# Fitting a two-helix minibinder to a Vagococcus HD domain protein

A tyrosine lies at the heart of the site considered here, on an HD domain-containing protein from Vagococcus. Both helices of a 63-residue minibinder reached this aromatic ring in the starting model. All structures and all effects on binding were predicted by computer, and none was measured.

Target sequence: MDKIDVYEAVQQFVVMQLEDDATGHGLDHIKRMVALAQHLASFETTAVVNMTRVELGAWLHETFDSKLVRDVDERERQLRALLNAHHMPESEQVALLTLIKTVSYQRTLSHPSVLEDSIEAKIVRDADFLDALGAIGIARAFYYGGAKGDQIYHPDVLPREVLTADNYRLSNTVVNHFYEKLFLLPDLMSTTQGKKIAHERVAVMKEFLNSFYKEWHFALEDK

Starting binder: HKRRAARELRRYMDSLERFFDAWLRRLARSGGDGSPEAIRVVRRAQRISHSPFQSLLEEIQRQ

The predicted pose of the binder on its target:
């Protein structure tokens, strides 16, 4: 297996799939994730990290997301064929696919426990979570919220614990999303460096919200 | 009006506290869903959620 050839082939595979995405911003997210994953891996002094698997995993982390992909089984067949054409050993293919599936599917639900994961899966997951936080995370939250028809903020639209007939007719707000999901992420980090960066990025978000509330409720700032 | 803005912000702040309290109570009552890890994660998110309002609360009280 030529690691450079496999890496380039996976990049092309992912880029072609993102060209079907009308937004085009998915590539930037992946590139930030790869850089974050490389950084997180550099702080792992007690474990041997397979960097090829980490970087490939970051590129492929959304490949099997059923919310994003119309035919996950076909996508998996295409990926396996590509990996075989570049002579990736079967054991490496299994490890990579396991990582992707673990990162993509089971840990997005509302139970905040960590699955038993390889160090590579922990690094990729932390990198993905970190890109939802900080200044970039703020920008992404409002961008996606706008695309979904969510309101920016409404003090009478409460965070949703359970959808009811009454609250279903109201769209959610992007500010509620900070509390419903984003502020959970620092304590869902699996790496020490990931947790440190998450807290730094959340500090930015807390300052943003403080200023946001002052501007939205401008009467509180009148002199 | 400043008083109306203060009431709206306080209502939202109170709703956030109730949201986290309700979540924590459900986790504590349910054996399978209320793992110690889940409770810790939610409790820490609750603490994070306090600080955006702190300087605003002081300003409201100074009126």

The tyrosine was the target's Y179, and the binder's Y12, L16, F20, S49 and F53 gathered around it. Nearby, the target offered the hydrophobic F183, L184 and Y213 and the acidic E180 and D187. Below, positions up to 63 belong to the binder and higher numbers to the target. In each round, a script mutated the best design so far, called the parent, and the variant was compared with it.

## Round 1: F19->Y/W23->R

The F19->Y/W23->R mutant looked like an improvement in predicted binding and became the parent. Both positions lay on the binder's first helix. Y19 lay where the phenylalanine had, against the target's P159, R160, E161 and E180. W23 had rested on L184, whereas R23 donated a hydrogen bond to the backbone of E180. A long, positive side chain plausibly suited this acidic neighborhood, although the gain could not be divided between the two mutations.

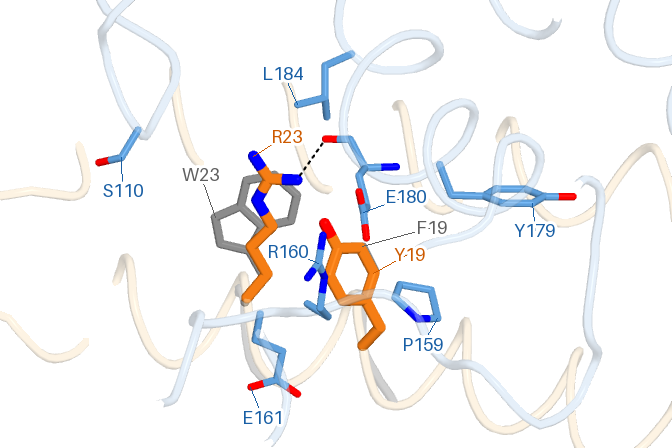
F19->Y/W23->R near the target's P159, E161, E180 and L184, with old side chains in gray, new ones in orange and target residues in blue. In every panel, a dashed line is a polar contact in that particular model; some don't hold up in repeat predictions, and the text doesn't count them.

## Round 2: L9->F/E37->D/R44->L/S49->T

When L9->F/E37->D/R44->L/S49->T was set against the parent, the predicted advantage went to the parent by a wide margin. On the first helix, F9 kept the leucine's contacts with Y213 and H217 but lost L220. On the second, the shorter D37 no longer reached V114, and T49 stayed against Y179. L44 still touched D187, but a hydrocarbon could not replace the arginine's salt bridge. Leaving that carboxylate without its partner was one likely cost, and the variant was dropped.

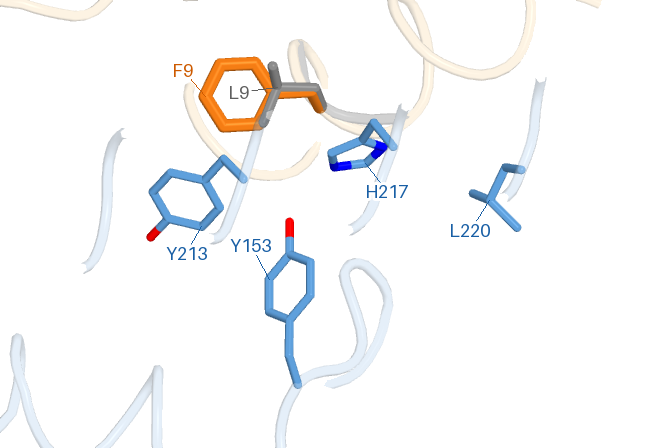
L9->F beside the target's Y213, H217 and L220.

## Round 3: L16->F/V41->R

The computed outcome of L16->F/V41->R was strongly negative for binding, and the parent was kept. The variant could not be placed reliably on the target, so its contacts were unknown. In the parent, L16 on the first helix lay against P159 and Y179, and V41 on the second sat among P112, L184, D187 and L188. A larger ring might have crowded the first site, and a long, charged arginine the mostly nonpolar second.

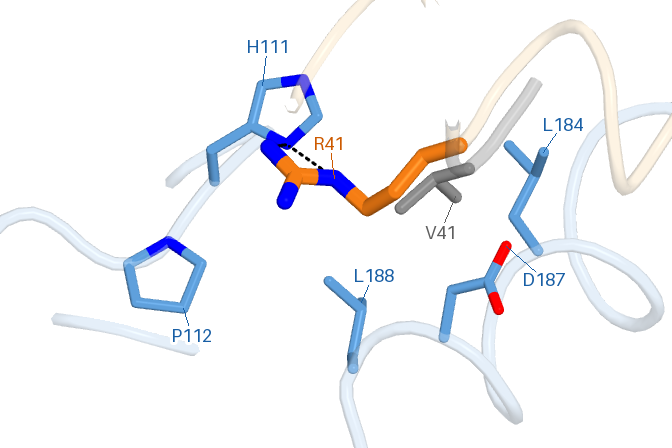
V41->R with the target's P112, L184, D187 and L188.

## Round 4: I48->Y/F53->L

With I48->Y/F53->L included, the binder was expected to fall far short of the parent, and it was set aside. Again, no trustworthy binding arrangement emerged. In the parent's second helix, I48 had fitted against F183, V202 and K206, while F53 had met the ring of Y213. Added bulk at 48, the loss of an aromatic partner at 53, or both could have upset the fit.

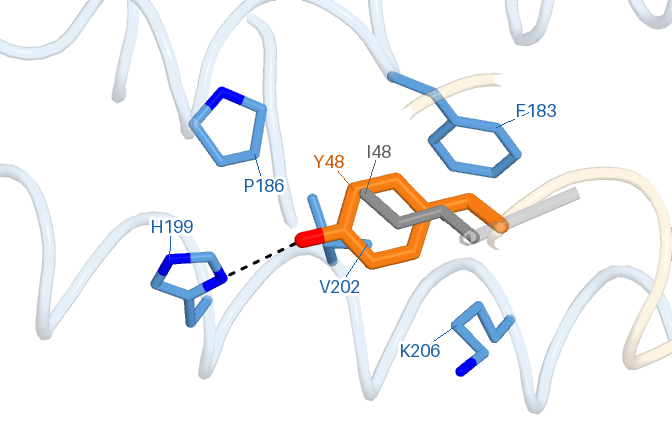
I48->Y near the target's F183, V202 and K206.

## Round 5: Y12->V/A22->S/D33->P/V41->A

Introducing Y12->V/A22->S/D33->P/V41->A gave looser predicted binding, so the parent stayed. Y12, on the first helix, had spanned Y153, P155, V175, Y179 and Y213 while hydrogen bonding to N176. Valine, short and lacking a hydroxyl, reached only P155, which made it the leading suspect. The other changes were smaller: S22 only grazed E161, loop position 33 exchanged H111 for V114, and A41 kept L184 and D187 but lost P112 and L188.

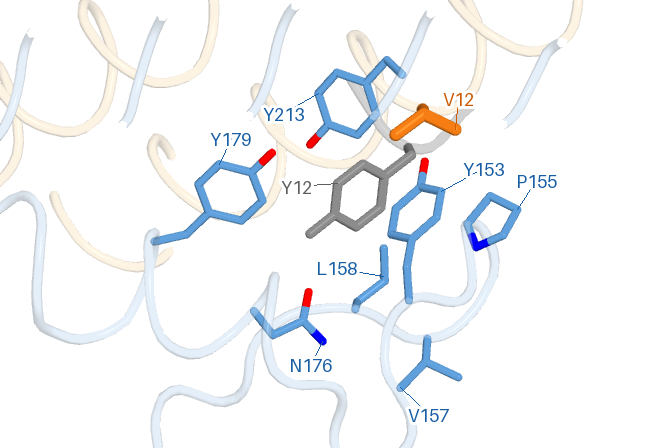
Y12->V among the target's Y153, P155, N176, Y179 and Y213.

## Round 6: K2->W/A38->M

With K2->W/A38->M in place, the target was predicted to be engaged better, and both mutations were carried forward. At the start of the first helix, K2 had touched A219. The tryptophan instead laid its broad ring against F218, and nearby A5 gained H217. On the second helix, position 38 gave up P112 and only brushed L184 and L188. The new aromatic pairing seemed the likelier source of the gain, but neither mutation was tested alone.

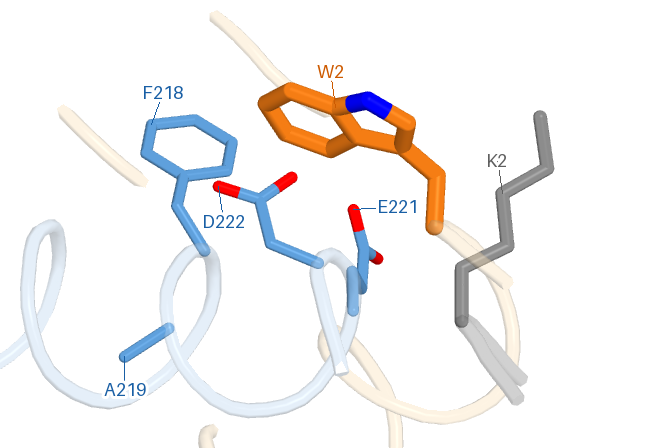
K2->W beside the target's F218, A219 and E221.

## Round 7: A6->V/L16->Y/G34->S/I48->V

The A6->V/L16->Y/G34->S/I48->V mutant looked like a long step backward in predicted binding and was discarded. Helix position 6 and loop position 34 made no lasting target contact before or after, and V48 retained F183 and K206. Y16 kept P159 and Y179 and added a hydrogen bond to N176. However, the binder's Y12 lost Y179, and S55 lost its hydrogen bond to N210. Together with round 3, this suggested that a ring at 16 might be too bulky, though the contacts did not fully explain so large a decline.

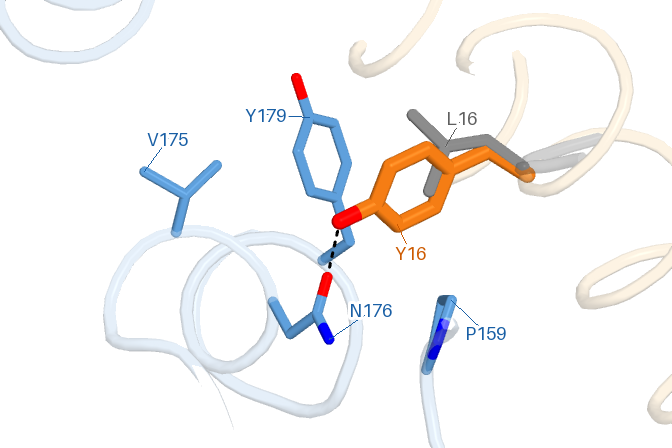
L16->Y with the target's P159, N176 and Y179.

## Round 8: A45->E/L56->E

Between A45->E/L56->E and the parent, the modelled advantage lay overwhelmingly with the parent. On the second helix, A45 had nestled against F183 and L184, and L56 against N210, Y213 and K214. The rejected variant bound in a different arrangement, in which E45 had no stable partner and E56 formed salt bridges with R80 and K101, close to the like-charged E76. Carboxylates are costly to bury against nonpolar surfaces, which may explain why the original arrangement was abandoned.

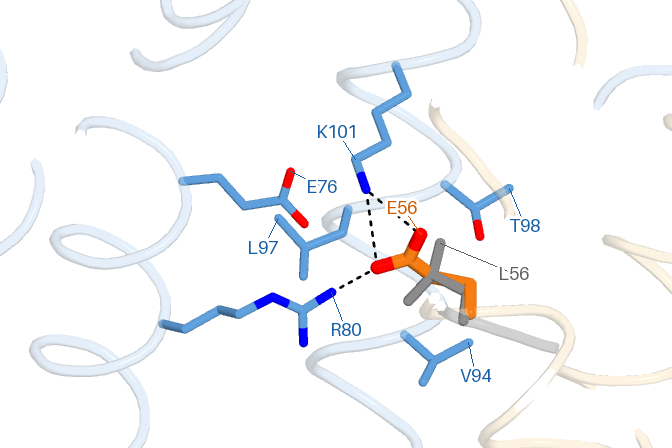
L56->E near the target's E76, R80 and K101, with the old binder laid onto the new pose.

## Round 9: P52->I

The computed effect of P52->I was positive for binding, and this single mutant became the parent. P52, on the second helix, had touched K206, L209 and Y213, with a backbone hydrogen bond to N210. Isoleucine lost that bond but kept the other partners and also reached F183. The neighboring S51 gained a hydrogen bond to K206, while S55 lost one to N210. The branched side chain probably filled this hydrophobic hollow more completely, and restoring a backbone NH may have steadied the helix.

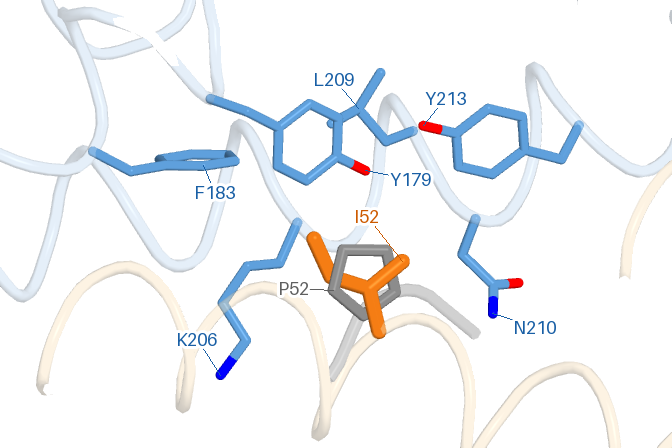
P52->I among the target's F183, K206, L209, N210 and Y213.

## Round 10: Y12->A/R23->F

A binder carrying Y12->A/R23->F was predicted to underperform the parent badly and went no further. Alanine lost the tyrosine's broad contacts and its hydrogen bond to N176, leaving only a faint touch on Y153. F23 could not donate arginine's hydrogen bond to the E180 backbone and merely skimmed L184. The first helix thus lost two attachments at once, and either loss could have mattered.

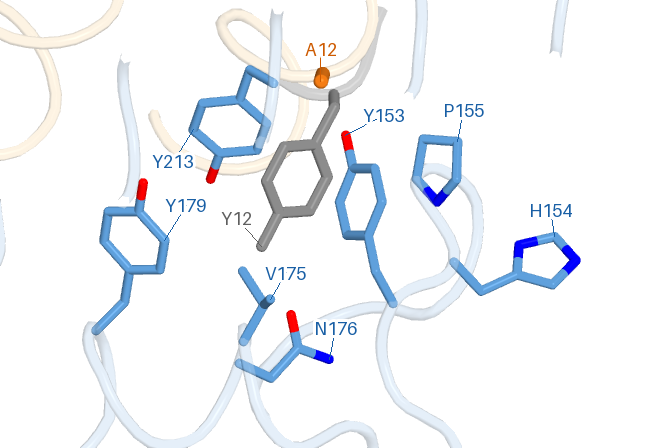
Y12->A with the target's Y153, P155, V175, N176 and Y213.

## Round 11: Y19->N/R23->A

When Y19->N/R23->A was introduced, predicted binding became far looser, and the parent was retained. The modelling did not settle on a dependable complex. In the parent, Y19 had covered P159 and E180, and R23, one helical turn away, had bonded to the E180 backbone. Both replacements were probably too short to make these contacts.

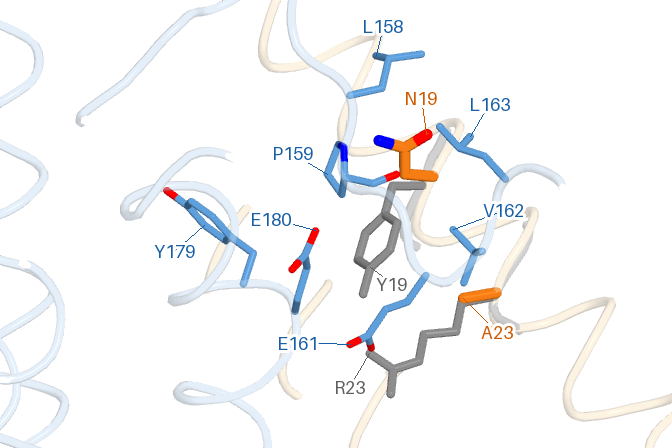
Y19->N/R23->A near the target's P159, E161 and E180, with the variant laid onto the earlier design's pose.

## Round 12: F20->V/A45->M

With F20->V/A45->M in place, modelled engagement of the target was far poorer, and neither mutation was kept. F20 had reached from the first helix to Y179, but valine fell short of the target. From the second helix, M45 retained the alanine's contacts with F183 and L184 and extended to Y179. Either the methionine failed to make up for the missing ring, or its bulk was itself a strain.

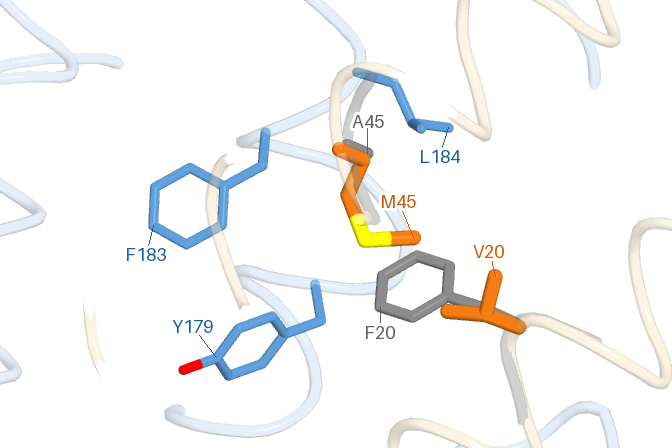
F20->V/A45->M beside the target's Y179, F183 and L184.

## Round 13: D33->L/L56->Q

The D33->L/L56->Q mutant looked like a wash in predicted binding, so the parent stood. Loop position 33 had no persistent target partner in either form. Q56 stayed against Y213 and lost K214, but its amide hydrogen bonded to both the side chain and the backbone of N210. Elsewhere, W2 and A5 slipped off F218, while I52 gained Y179. Gains and losses apparently balanced, suggesting that position 56 could accept a neutral polar group.

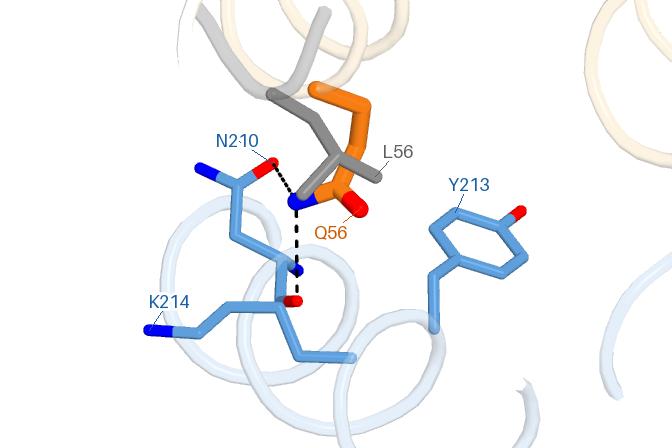
L56->Q with the target's N210, Y213 and K214.

## Round 14: F20->L

In the comparison of F20->L with the parent, predicted binding favored the parent, which was kept. Leucine preserved the hydrophobic character of this first-helix position but made only glancing contact with Y179. Because the mutation stood alone, the loss could be assigned to position 20. Given that valine had also fallen short, the reach and flat face of phenylalanine appeared to matter.

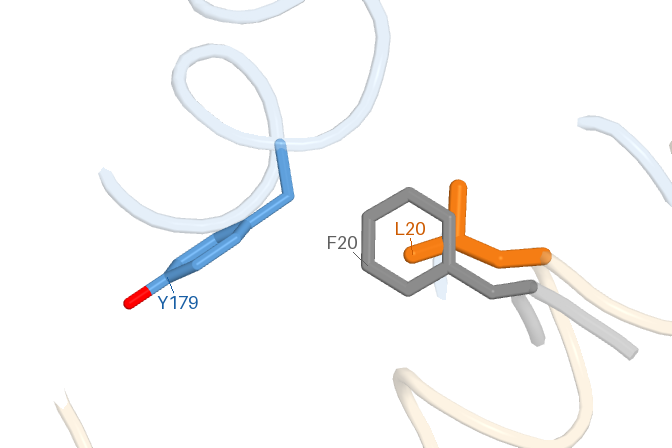
F20->L beside the target's Y179.

## Round 15: H1->S/V41->A/S49->P/L56->M

The computed result for H1->S/V41->A/S49->P/L56->M was positive for binding, and the variant replaced the parent. At the N terminus, S1 made a backbone hydrogen bond to E221, which histidine had simply touched. On the second helix, A41 kept L184 and L188 but lost D187, and P49 remained against Y179. M56 retained Y213 and K214 and added N210 and F218, plausibly because its flexible chain reached further than leucine. The binder's A6 also gained F218, although R11 lost its salt bridge with D156. No single mutation could be credited, and V41->A had also appeared in the unsuccessful round 5.

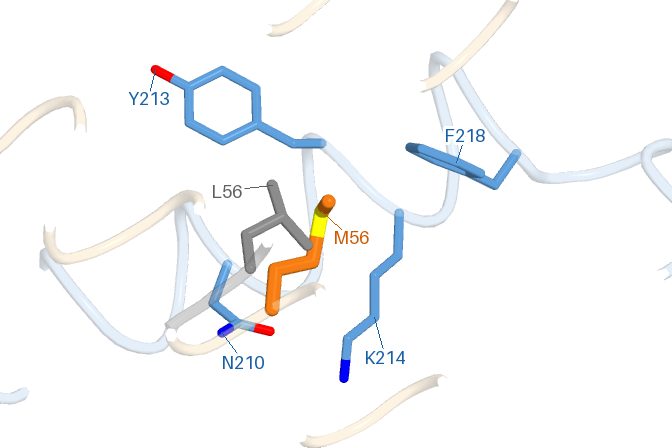
L56->M among the target's N210, Y213, K214 and F218.

## The final design

The round 15 variant was the best overall, with far better predicted binding than the starting design and a confidently modelled interface. It carried H1->S/K2->W/F19->Y/W23->R/A38->M/V41->A/S49->P/P52->I/L56->M.

Final binder: SWRRAARELRRYMDSLERYFDARLRRLARSGGDGSPEMIRAVRRAQRIPHSIFQSMLEEIQRQ

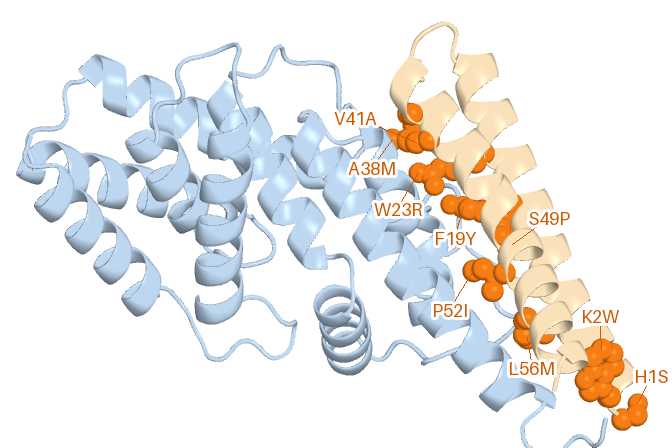
The final complex, with the target in pale blue, the binder in pale orange and side chains that differ from the start as orange spheres.

## What this target wants

The predictions favored a largely hydrophobic face built around the target's Y179, F183 and Y213. The firmest evidence came from single mutations, which supported phenylalanine at binder position 20, against Y179, and isoleucine at 52, in the hollow by K206, L209 and Y213.

The remaining preferences were inferred from combined mutations. On the first helix, the predictions favored tryptophan at 2 against F218, tyrosine at 12 for its broad contacts and hydrogen bond to N176, leucine at 16, and an aromatic ring at 19. On the second, they favored small nonpolar residues at 41 and 45, isoleucine at 48, and a long, uncharged side chain at 56. Arginines suited the acidic margin, with R23 bonding to the E180 backbone and R44 pairing with D187.

Variants fared poorly in the predictions when they shortened the aromatics at 12, 19 or 20, removed those arginines, put rings at 16 or 48, or placed charge at 41 or at 45 and 56. A new hydrogen bond or salt bridge did not rescue a variant that had disturbed the hydrophobic fit.